The target is the Holliday junction resolvase RecU from Clostridia.

Target sequence: MDVIFISEIKNTYANRGITLENKITQKCNEYIKKDIAYIYKIPTNWVVIRKGKKIISAFPKKKSIIDYIGTYKGMAIGIEAKSTTNTTSFPFSNIADHQWNFFKKWCNQAKGYYIVWFKKIDKIFLVDAKNMQKAKDTLGRKSVPLNWFKNNAIELGNDIDFIKYIK

Starting minibinder sequence: MTEFEKRLEEVKKNGSTKESRAALLEKLLKLIAEAADKISDDEEDEFIDKFIKDMAEILKVIRK

Backbone model:
Amino acid sequence: MDVIFISEIKNTYANRGITLENKITQKCNEYIKKDIAYIYKIPTNWVVIRKGKKIISAFPKKKSIIDYIGTYKGMAIGIEAKSTTNTTSFPFSNIADHQWNFFKKWCNQAKGYYIVWFKKIDKIFLVDAKNMQKAKDTLGRKSVPLNWFKNNAIELGNDIDFIKYIK
Amino acid sequence: MTEFEKRLEEVKKNGSTKESRAALLEKLLKLIAEAADKISDDEEDEFIDKFIKDMAEILKVIRK
Repeated sequence: MDVIFISEIKNTYANRGITLENKITQKCNEYIKKDIAYIYKIPTNWVVIRKGKKIISAFPKKKSIIDYIGTYKGMAIGIEAKSTTNTTSFPFSNIADHQWNFFKKWCNQAKGYYIVWFKKIDKIFLVDAKNMQKAKDTLGRKSVPLNWFKNNAIELGNDIDFIKYIK
Repeated sequence: MTEFEKRLEEVKKNGSTKESRAALLEKLLKLIAEAADKISDDEEDEFIDKFIKDMAEILKVIRK
């Protein structure tokens, strides 16, 4: 039985519906081509179990560190992508404990952001990770209402042109 | 000298062309993903702390 690593799984026709990560990656590639910012998706490694040449199982080897990392105007930047089918709120439980812990440490030295997509209403927000943590600590709720995003985050267009709002 | 430190020095030596920076950063991220696959659970916090410190340093060098 052979075990191999697959760092990325490319989308097929069945996945031609756009994921948030595909949108962000496309925009990041534009930033690189235009020499605006250098932000890269960190690969997710998969453990692939084979019998001969046939793949019989696959699973993620490790939880990801962070979705995107890079640099803009001398700032180190980390980005985590989140989607929800909820229309009125974003549950804090959609952010894993290791993600909270990563940004708690990262934001001492660098800039951290969530990009949050409310899929059913097609609204996308850029959220400073420190502000998301503050909401978790102070709202007394298990979720962040959509109105909080409208007042405390930056709504992005469908092109997800986020870099101009990072300062 | 760790593999990460070797890659940081390569970034410094190879200069600041767009192609050079992109290629080295891509190689570095791949090596970090491979290293993360090999660490034990009790090493994870130390790995993350070192990752954050080293990435903040290298990202400043790349975009000066």

All structures and effects described here are computed predictions, and none has been checked by experiment.

The first design changes A to L at position 22, in the binder's helix 2, and I to L at position 52, in helix 3. The starting binder, the initial reference, cannot be placed reliably on the target, so neither old residue has assignable contacts. The pair is predicted to impair binding. The variant cannot be placed either, leaving no structural explanation.

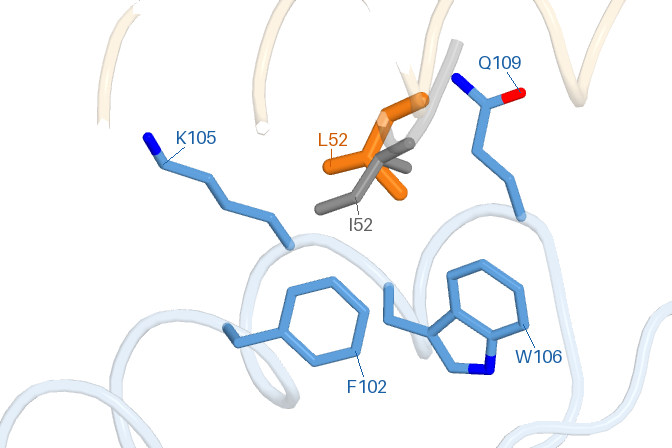
I to L at position 52 near target F102, K105, W106 and Q109, with the old side chain gray, the new one orange and target residues blue. Throughout, dashed lines are the polar contacts of just the one model drawn; the text goes by what most predictions agree on, which may be fewer bonds.

The next design changes R to E at position 21 and A to K at position 22, both in helix 2 and again without known contacts. The binder bearing them is predicted to far outperform the reference, and takes its place. It now has a well-defined pose, with K22 grazing target Y38 and Y40 and E21 making no lasting contact. Such light contacts hardly explain the gain, and neither substitution can be credited alone.

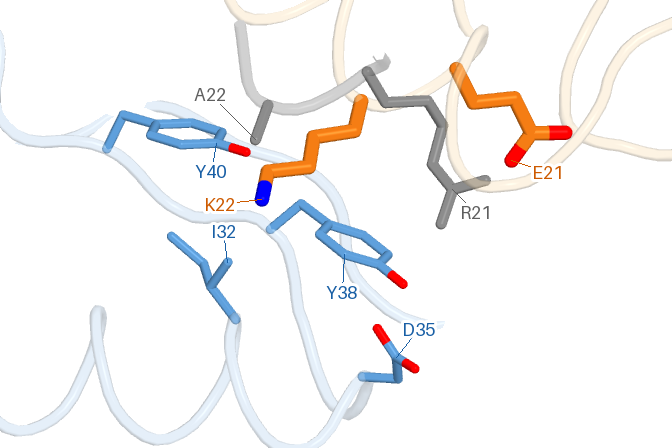
R to E at position 21 and A to K at position 22, with target I32, D35, Y38 and Y40.

E to P at position 26 replaces a helix 2 glutamate that just brushes target Y40. The call is that predicted binding is down, so the reference stands. Proline rests against Y40, but helix 3 rearranges: binder F51 trades target W106 for I65, binder L59 gains target I69 and G70, and binder D45 and I48 lose target N101 and F102, respectively. Proline lacks the backbone NH that a helix uses, so it may distort helix 2 and disturb its neighbour.

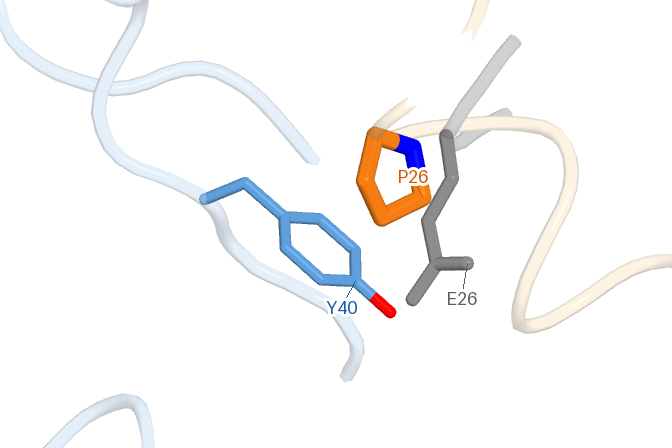
E to P at position 26, with target Y40.

A to G at position 33 comes with K to Q at position 64. Binder A33, in helix 2, sits against target P43, while the terminal K64 has no persistent partner. This design is expected to bind more weakly than the reference. G33 only skims target I42, Q64 stays free, and binder M55 loses target A76, although binder K18 reaches target D35. Glycine may cost both a small nonpolar contact and helix stability, but its effect is not isolated.

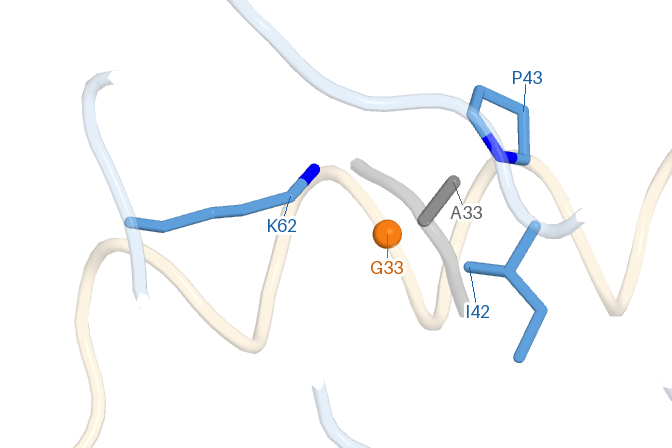
A to G at position 33, with target I42, P43 and K62.

Consider E to K at position 26, where the glutamate makes only glancing contact with target Y40. The substitution improves predicted binding and is carried into the reference. Lysine lies against Y40, plausibly because its long methylene chain and positive charge suit an aromatic ring. Since proline also reaches Y40, the benefit seems to depend on making this contact with a helix-friendly residue.

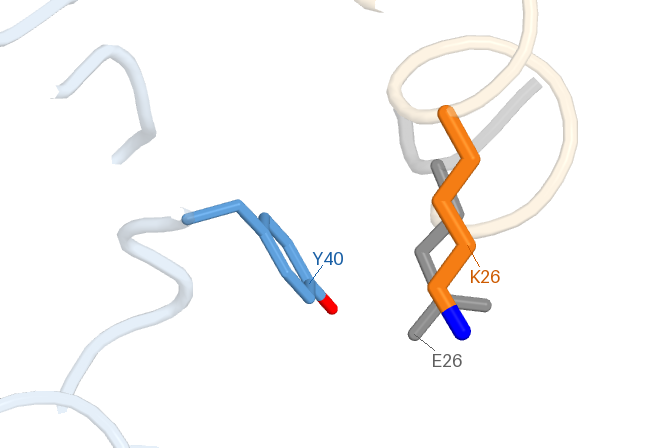
E to K at position 26, with target Y40.

M to R at position 55 alters a helix 3 residue that nestles against target A76 and W106. It is predicted to impair binding severely. The binder no longer settles into a reliable pose, probably because a bulky charged group is hard to accommodate on this nonpolar patch.

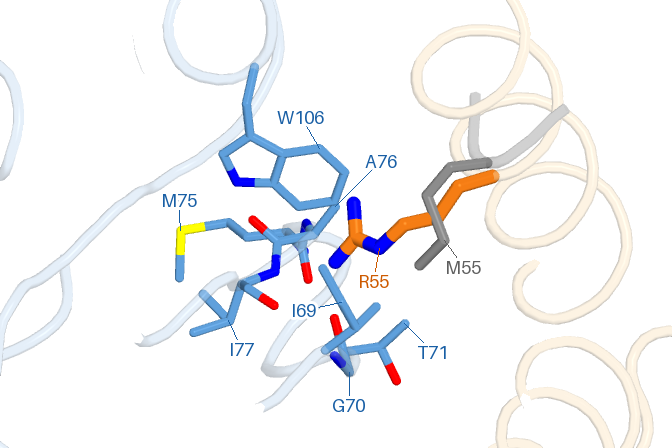
M to R at position 55, laid onto the earlier design's pose, with target residues including I69, A76 and W106.

Another design combines L to N at position 25 with D to E at position 45. Binder L25, in helix 2, leans on target Y40, while D45, in helix 3, hydrogen-bonds to target N101 and touches K105. The binder bearing both falls far below the reference in predicted binding. It has no dependable placement. Asparagine may be too polar for the tyrosine surface, and glutamate may overreach the hydrogen bond, but either or both could be responsible.

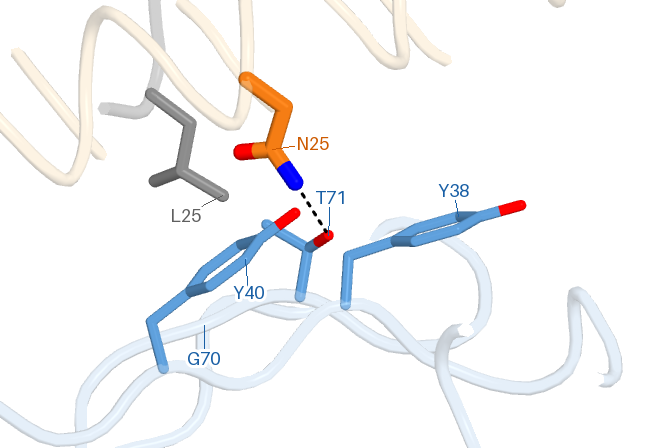
L to N at position 25, with target Y38, Y40, G70 and T71.

K to P at position 22 replaces a lysine that now rests on target Y38. Here the call is that predicted binding is sharply down. No trustworthy pose remains. Proline likely disrupts the early part of helix 2, besides removing the long side chain that reaches the tyrosine.

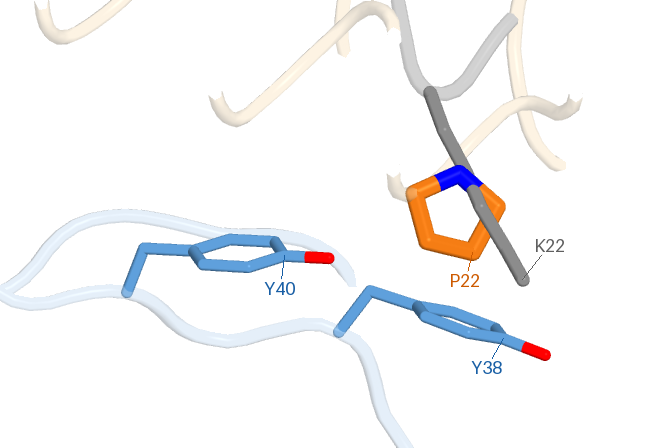
K to P at position 22, with target Y38 and Y40.

M to Q at position 55 puts an amide of similar length in place of the methionine touching target A76 and W106. This binder is predicted to bind much more weakly than the reference. Glutamine keeps both contacts. Elsewhere, binder A33 loses target P43, while binder K18 gains target D35 and binder E21 gains target Y38 and T71. The likely problem is polarity: an amide on this patch gives up water without an evident hydrogen bond in return.

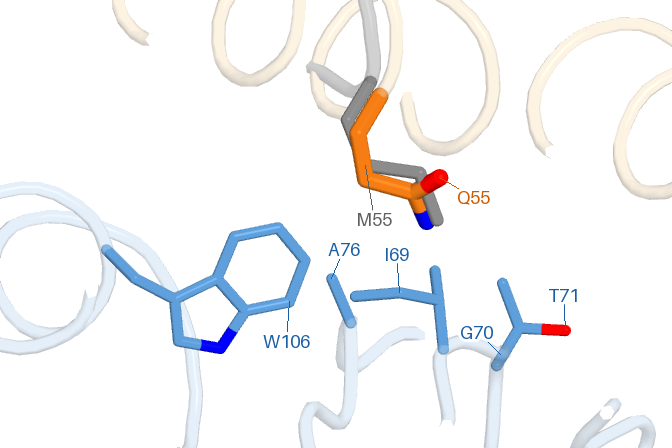
M to Q at position 55, with target I69, G70, T71, A76 and W106.

Now take M to S at position 55, which shortens the side chain facing target A76 and W106. It greatly worsens modelled binding. Serine scarcely reaches target I69 and W106, and the binder shifts. Its F51 and I52 move onto target F102, while its L29, I32 and A33 leave target I42, I65 and P43, respectively. Together, the variants suggest that position 55 needs both reach and nonpolar character.

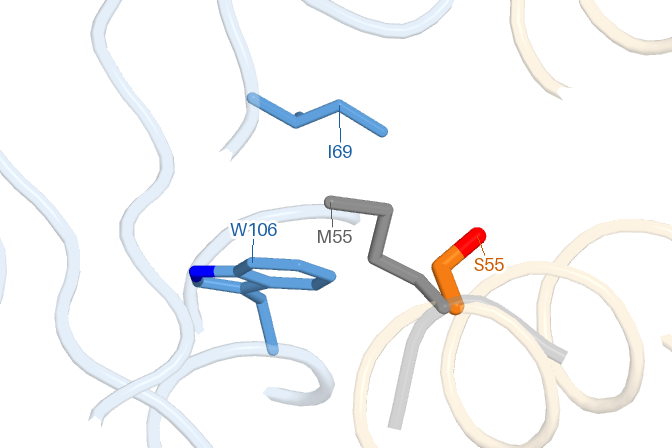
M to S at position 55, with the old binder laid onto the new pose beside target I69 and W106.

D to N at position 37 neutralizes a helix 2 aspartate that hydrogen-bonds to target N45 and lies against K62. The substitution is expected to impair binding. Asparagine keeps the hydrogen bond and rests on N45 instead of K62, and binder K18 picks up target D35. These small changes do not clearly account for the decline.

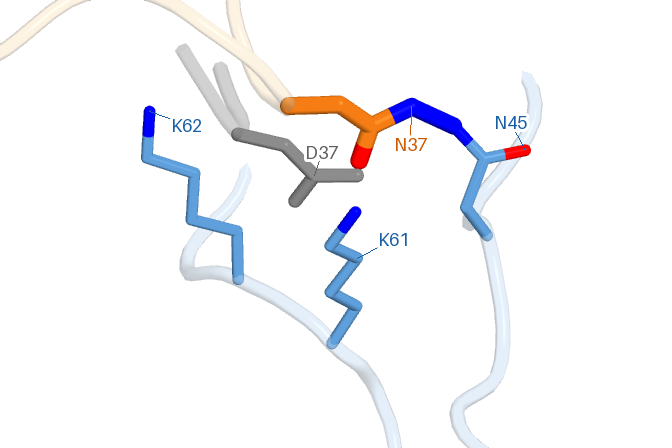
D to N at position 37, with target N45, K61 and K62.

A to Q at position 36 lengthens a helix 2 residue that touches K62 and I65 in a target loop. The binder bearing it is predicted to outperform the reference by a wide margin, and becomes the new reference. Glutamine lies along target S64 and hydrogen-bonds both to it and to the backbone of I65. Binder K18 also gains target D35, and binder E21 gains target Y38 and a hydrogen bond to T71, while binder I32 loses target I42. The amide probably helps by satisfying polar groups in the loop, which a methyl group cannot do.

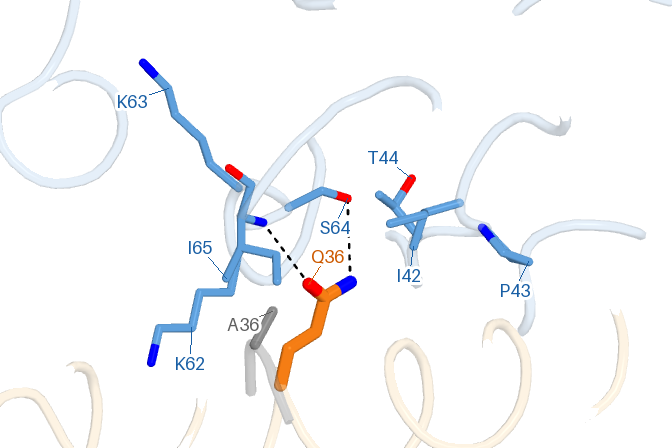
A to Q at position 36, with target residues including K62, K63, S64 and I65.

K to F at position 22 puts an aromatic ring where lysine meets target Y38. The prediction is that binding is steeply down. Phenylalanine settles on target Y40 instead. Binder E21 and L25 both lose Y38, and E21 loses its hydrogen bond to target T71, though binder I32 and Q36 gain nonpolar contact with target I42 and I65, respectively. The rigid ring seems to unseat this end of helix 2 from Y38.

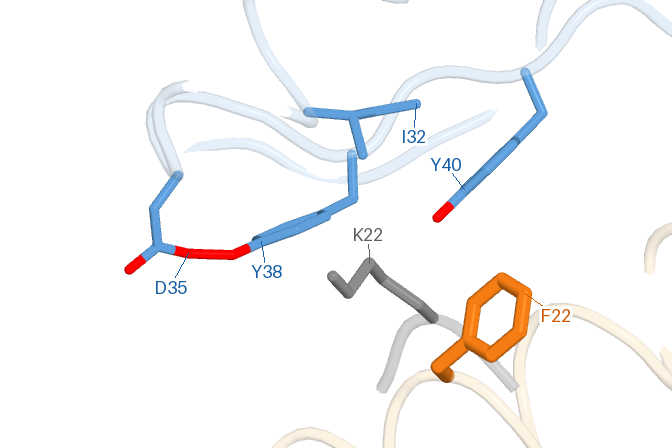
K to F at position 22, with target I32, D35, Y38 and Y40.

L to A at position 59 trims a helix 3 leucine that covers target M75 and A76. This design is computed to bind far more weakly than the reference. Alanine still touches both, but presumably buries much less nonpolar surface. Among other adjustments, binder L25 loses target G70, and binder D45 exchanges its hydrogen bond to target N101 for a salt bridge with K105.

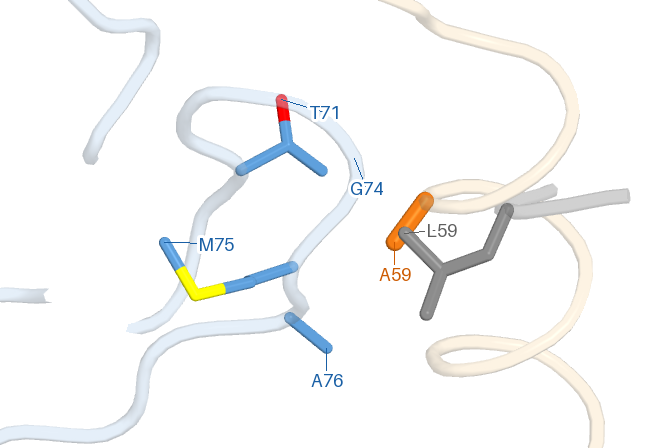
L to A at position 59, with target T71, G74, M75 and A76.

Consider M to R at position 55 together with L to I at position 59. In the reference, M55 contacts target I69, A76 and W106, and L59 contacts target M75 and A76. The pair makes predicted binding much worse. The binder cannot be positioned with confidence. Arginine alone has the same effect on an earlier reference, so it is the likely cause, and little can be concluded about isoleucine except that it offers no rescue.

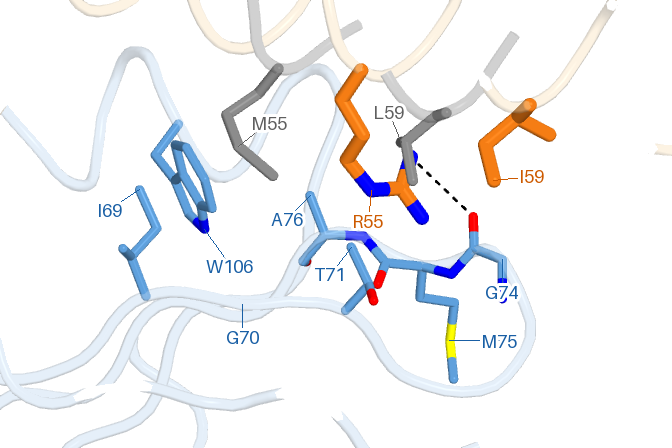
M to R at position 55 and L to I at position 59, with target residues including I69, M75, A76 and W106.

D to A at position 37 removes the carboxylate that hydrogen-bonds to target N45. It is not predicted to move binding appreciably, and the reference is kept. Alanine rests against N45, binder Q36 adds contact with target I65, and binder D41 forms a salt bridge with target K62. Either the hydrogen bond contributes little or the new contacts make up for it.

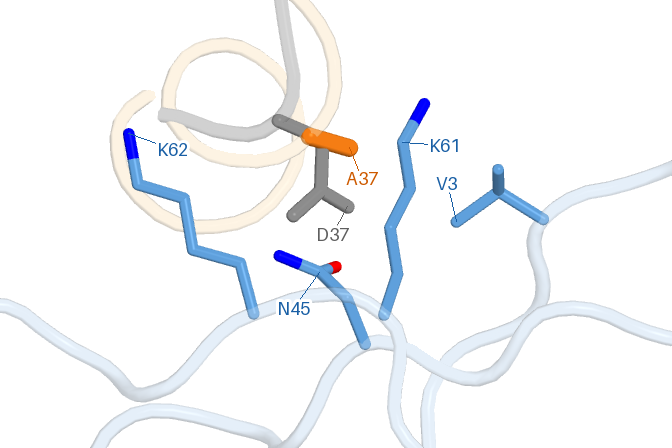
D to A at position 37, with target V3, N45, K61 and K62.

L to A at position 29 shrinks a helix 2 leucine lodged among target Y40, I42 and I69. The binder bearing it is expected to perform about like the reference, which stays unchanged. Alanine only grazes target K41, I42, P43 and I69, and binder M55 and L59 lose target I69 and M75, respectively. However, binder L28, I32 and F51 gain target I69, I42 and I66, in that order, so nearby nonpolar residues may compensate.

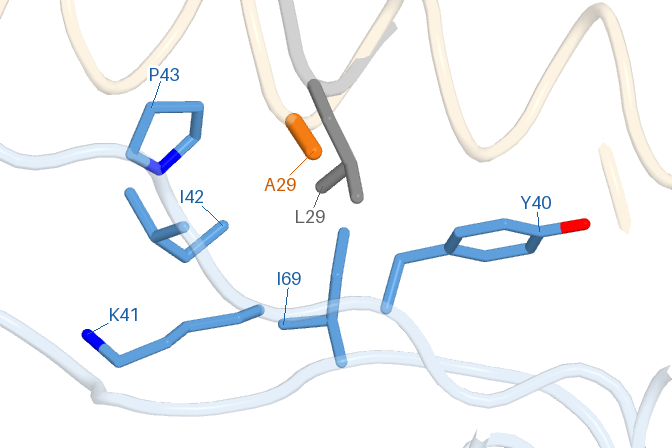
L to A at position 29, with target Y40, K41, I42, P43 and I69.

D to T at position 37 swaps the aspartate hydrogen-bonded to target N45 for a small, branched residue. The call is that predicted binding is essentially flat, and the substitution is not kept. Threonine touches target N45 and K61 without the hydrogen bond, while binder D41 and E44 form salt bridges with target K63. As with alanine, the charge at 37 appears dispensable, so its loss alone is a poor explanation for the asparagine result.

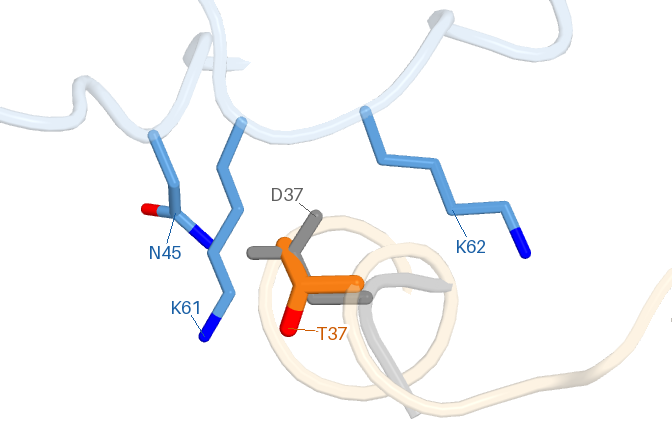
D to T at position 37, with target N45, K61 and K62.

The best design overall carries R to E at position 21, A to K at position 22, E to K at position 26 and A to Q at position 36. It has a confidently modelled interface and is predicted to bind far better than the starting binder.

Final sequence: MTEFEKRLEEVKKNGSTKESEKALLKKLLKLIAEAQDKISDDEEDEFIDKFIKDMAEILKVIRK

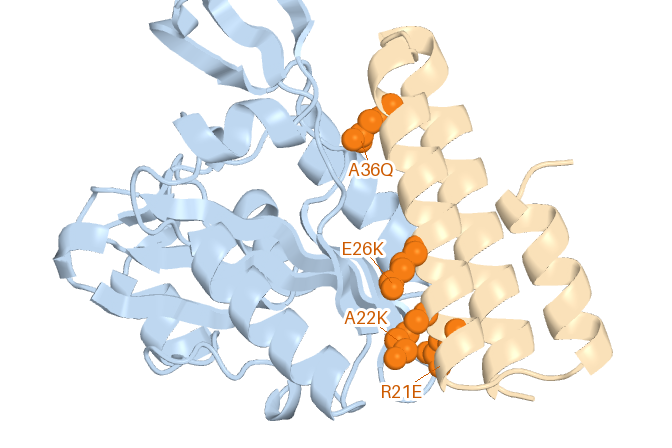
The whole final complex, with the target pale blue, the binder pale orange and side chains that differ from the start as orange spheres.

The predictions favor a binder that lays sizeable nonpolar side chains from helix 3 across target I69, M75, A76 and W106. Methionine at 55 and leucine at 59 have the clearest support. Binder F47, I48, F51 and I52 extend this surface over target I65, F102 and K105, and binder D45 and D49 pair with target N101 and K105, though none of these is varied alone.

On helix 2, the predictions favor glutamine at 36 to hydrogen-bond with target S64 and the I65 backbone, and lysine at 26 against target Y40. They also favor lysine at 22 on target Y38, flanked by glutamate at 21 and leucine at 25, although the evidence for those two neighbours comes from paired substitutions. There is more latitude at position 29, which accepts alanine, and at 37, which accepts alanine or threonine although asparagine fares worse. The choices to avoid are charged or polar residues at 55, a truncated side chain at 59, phenylalanine at 22, proline at 22 or 26, and possibly glycine at 33.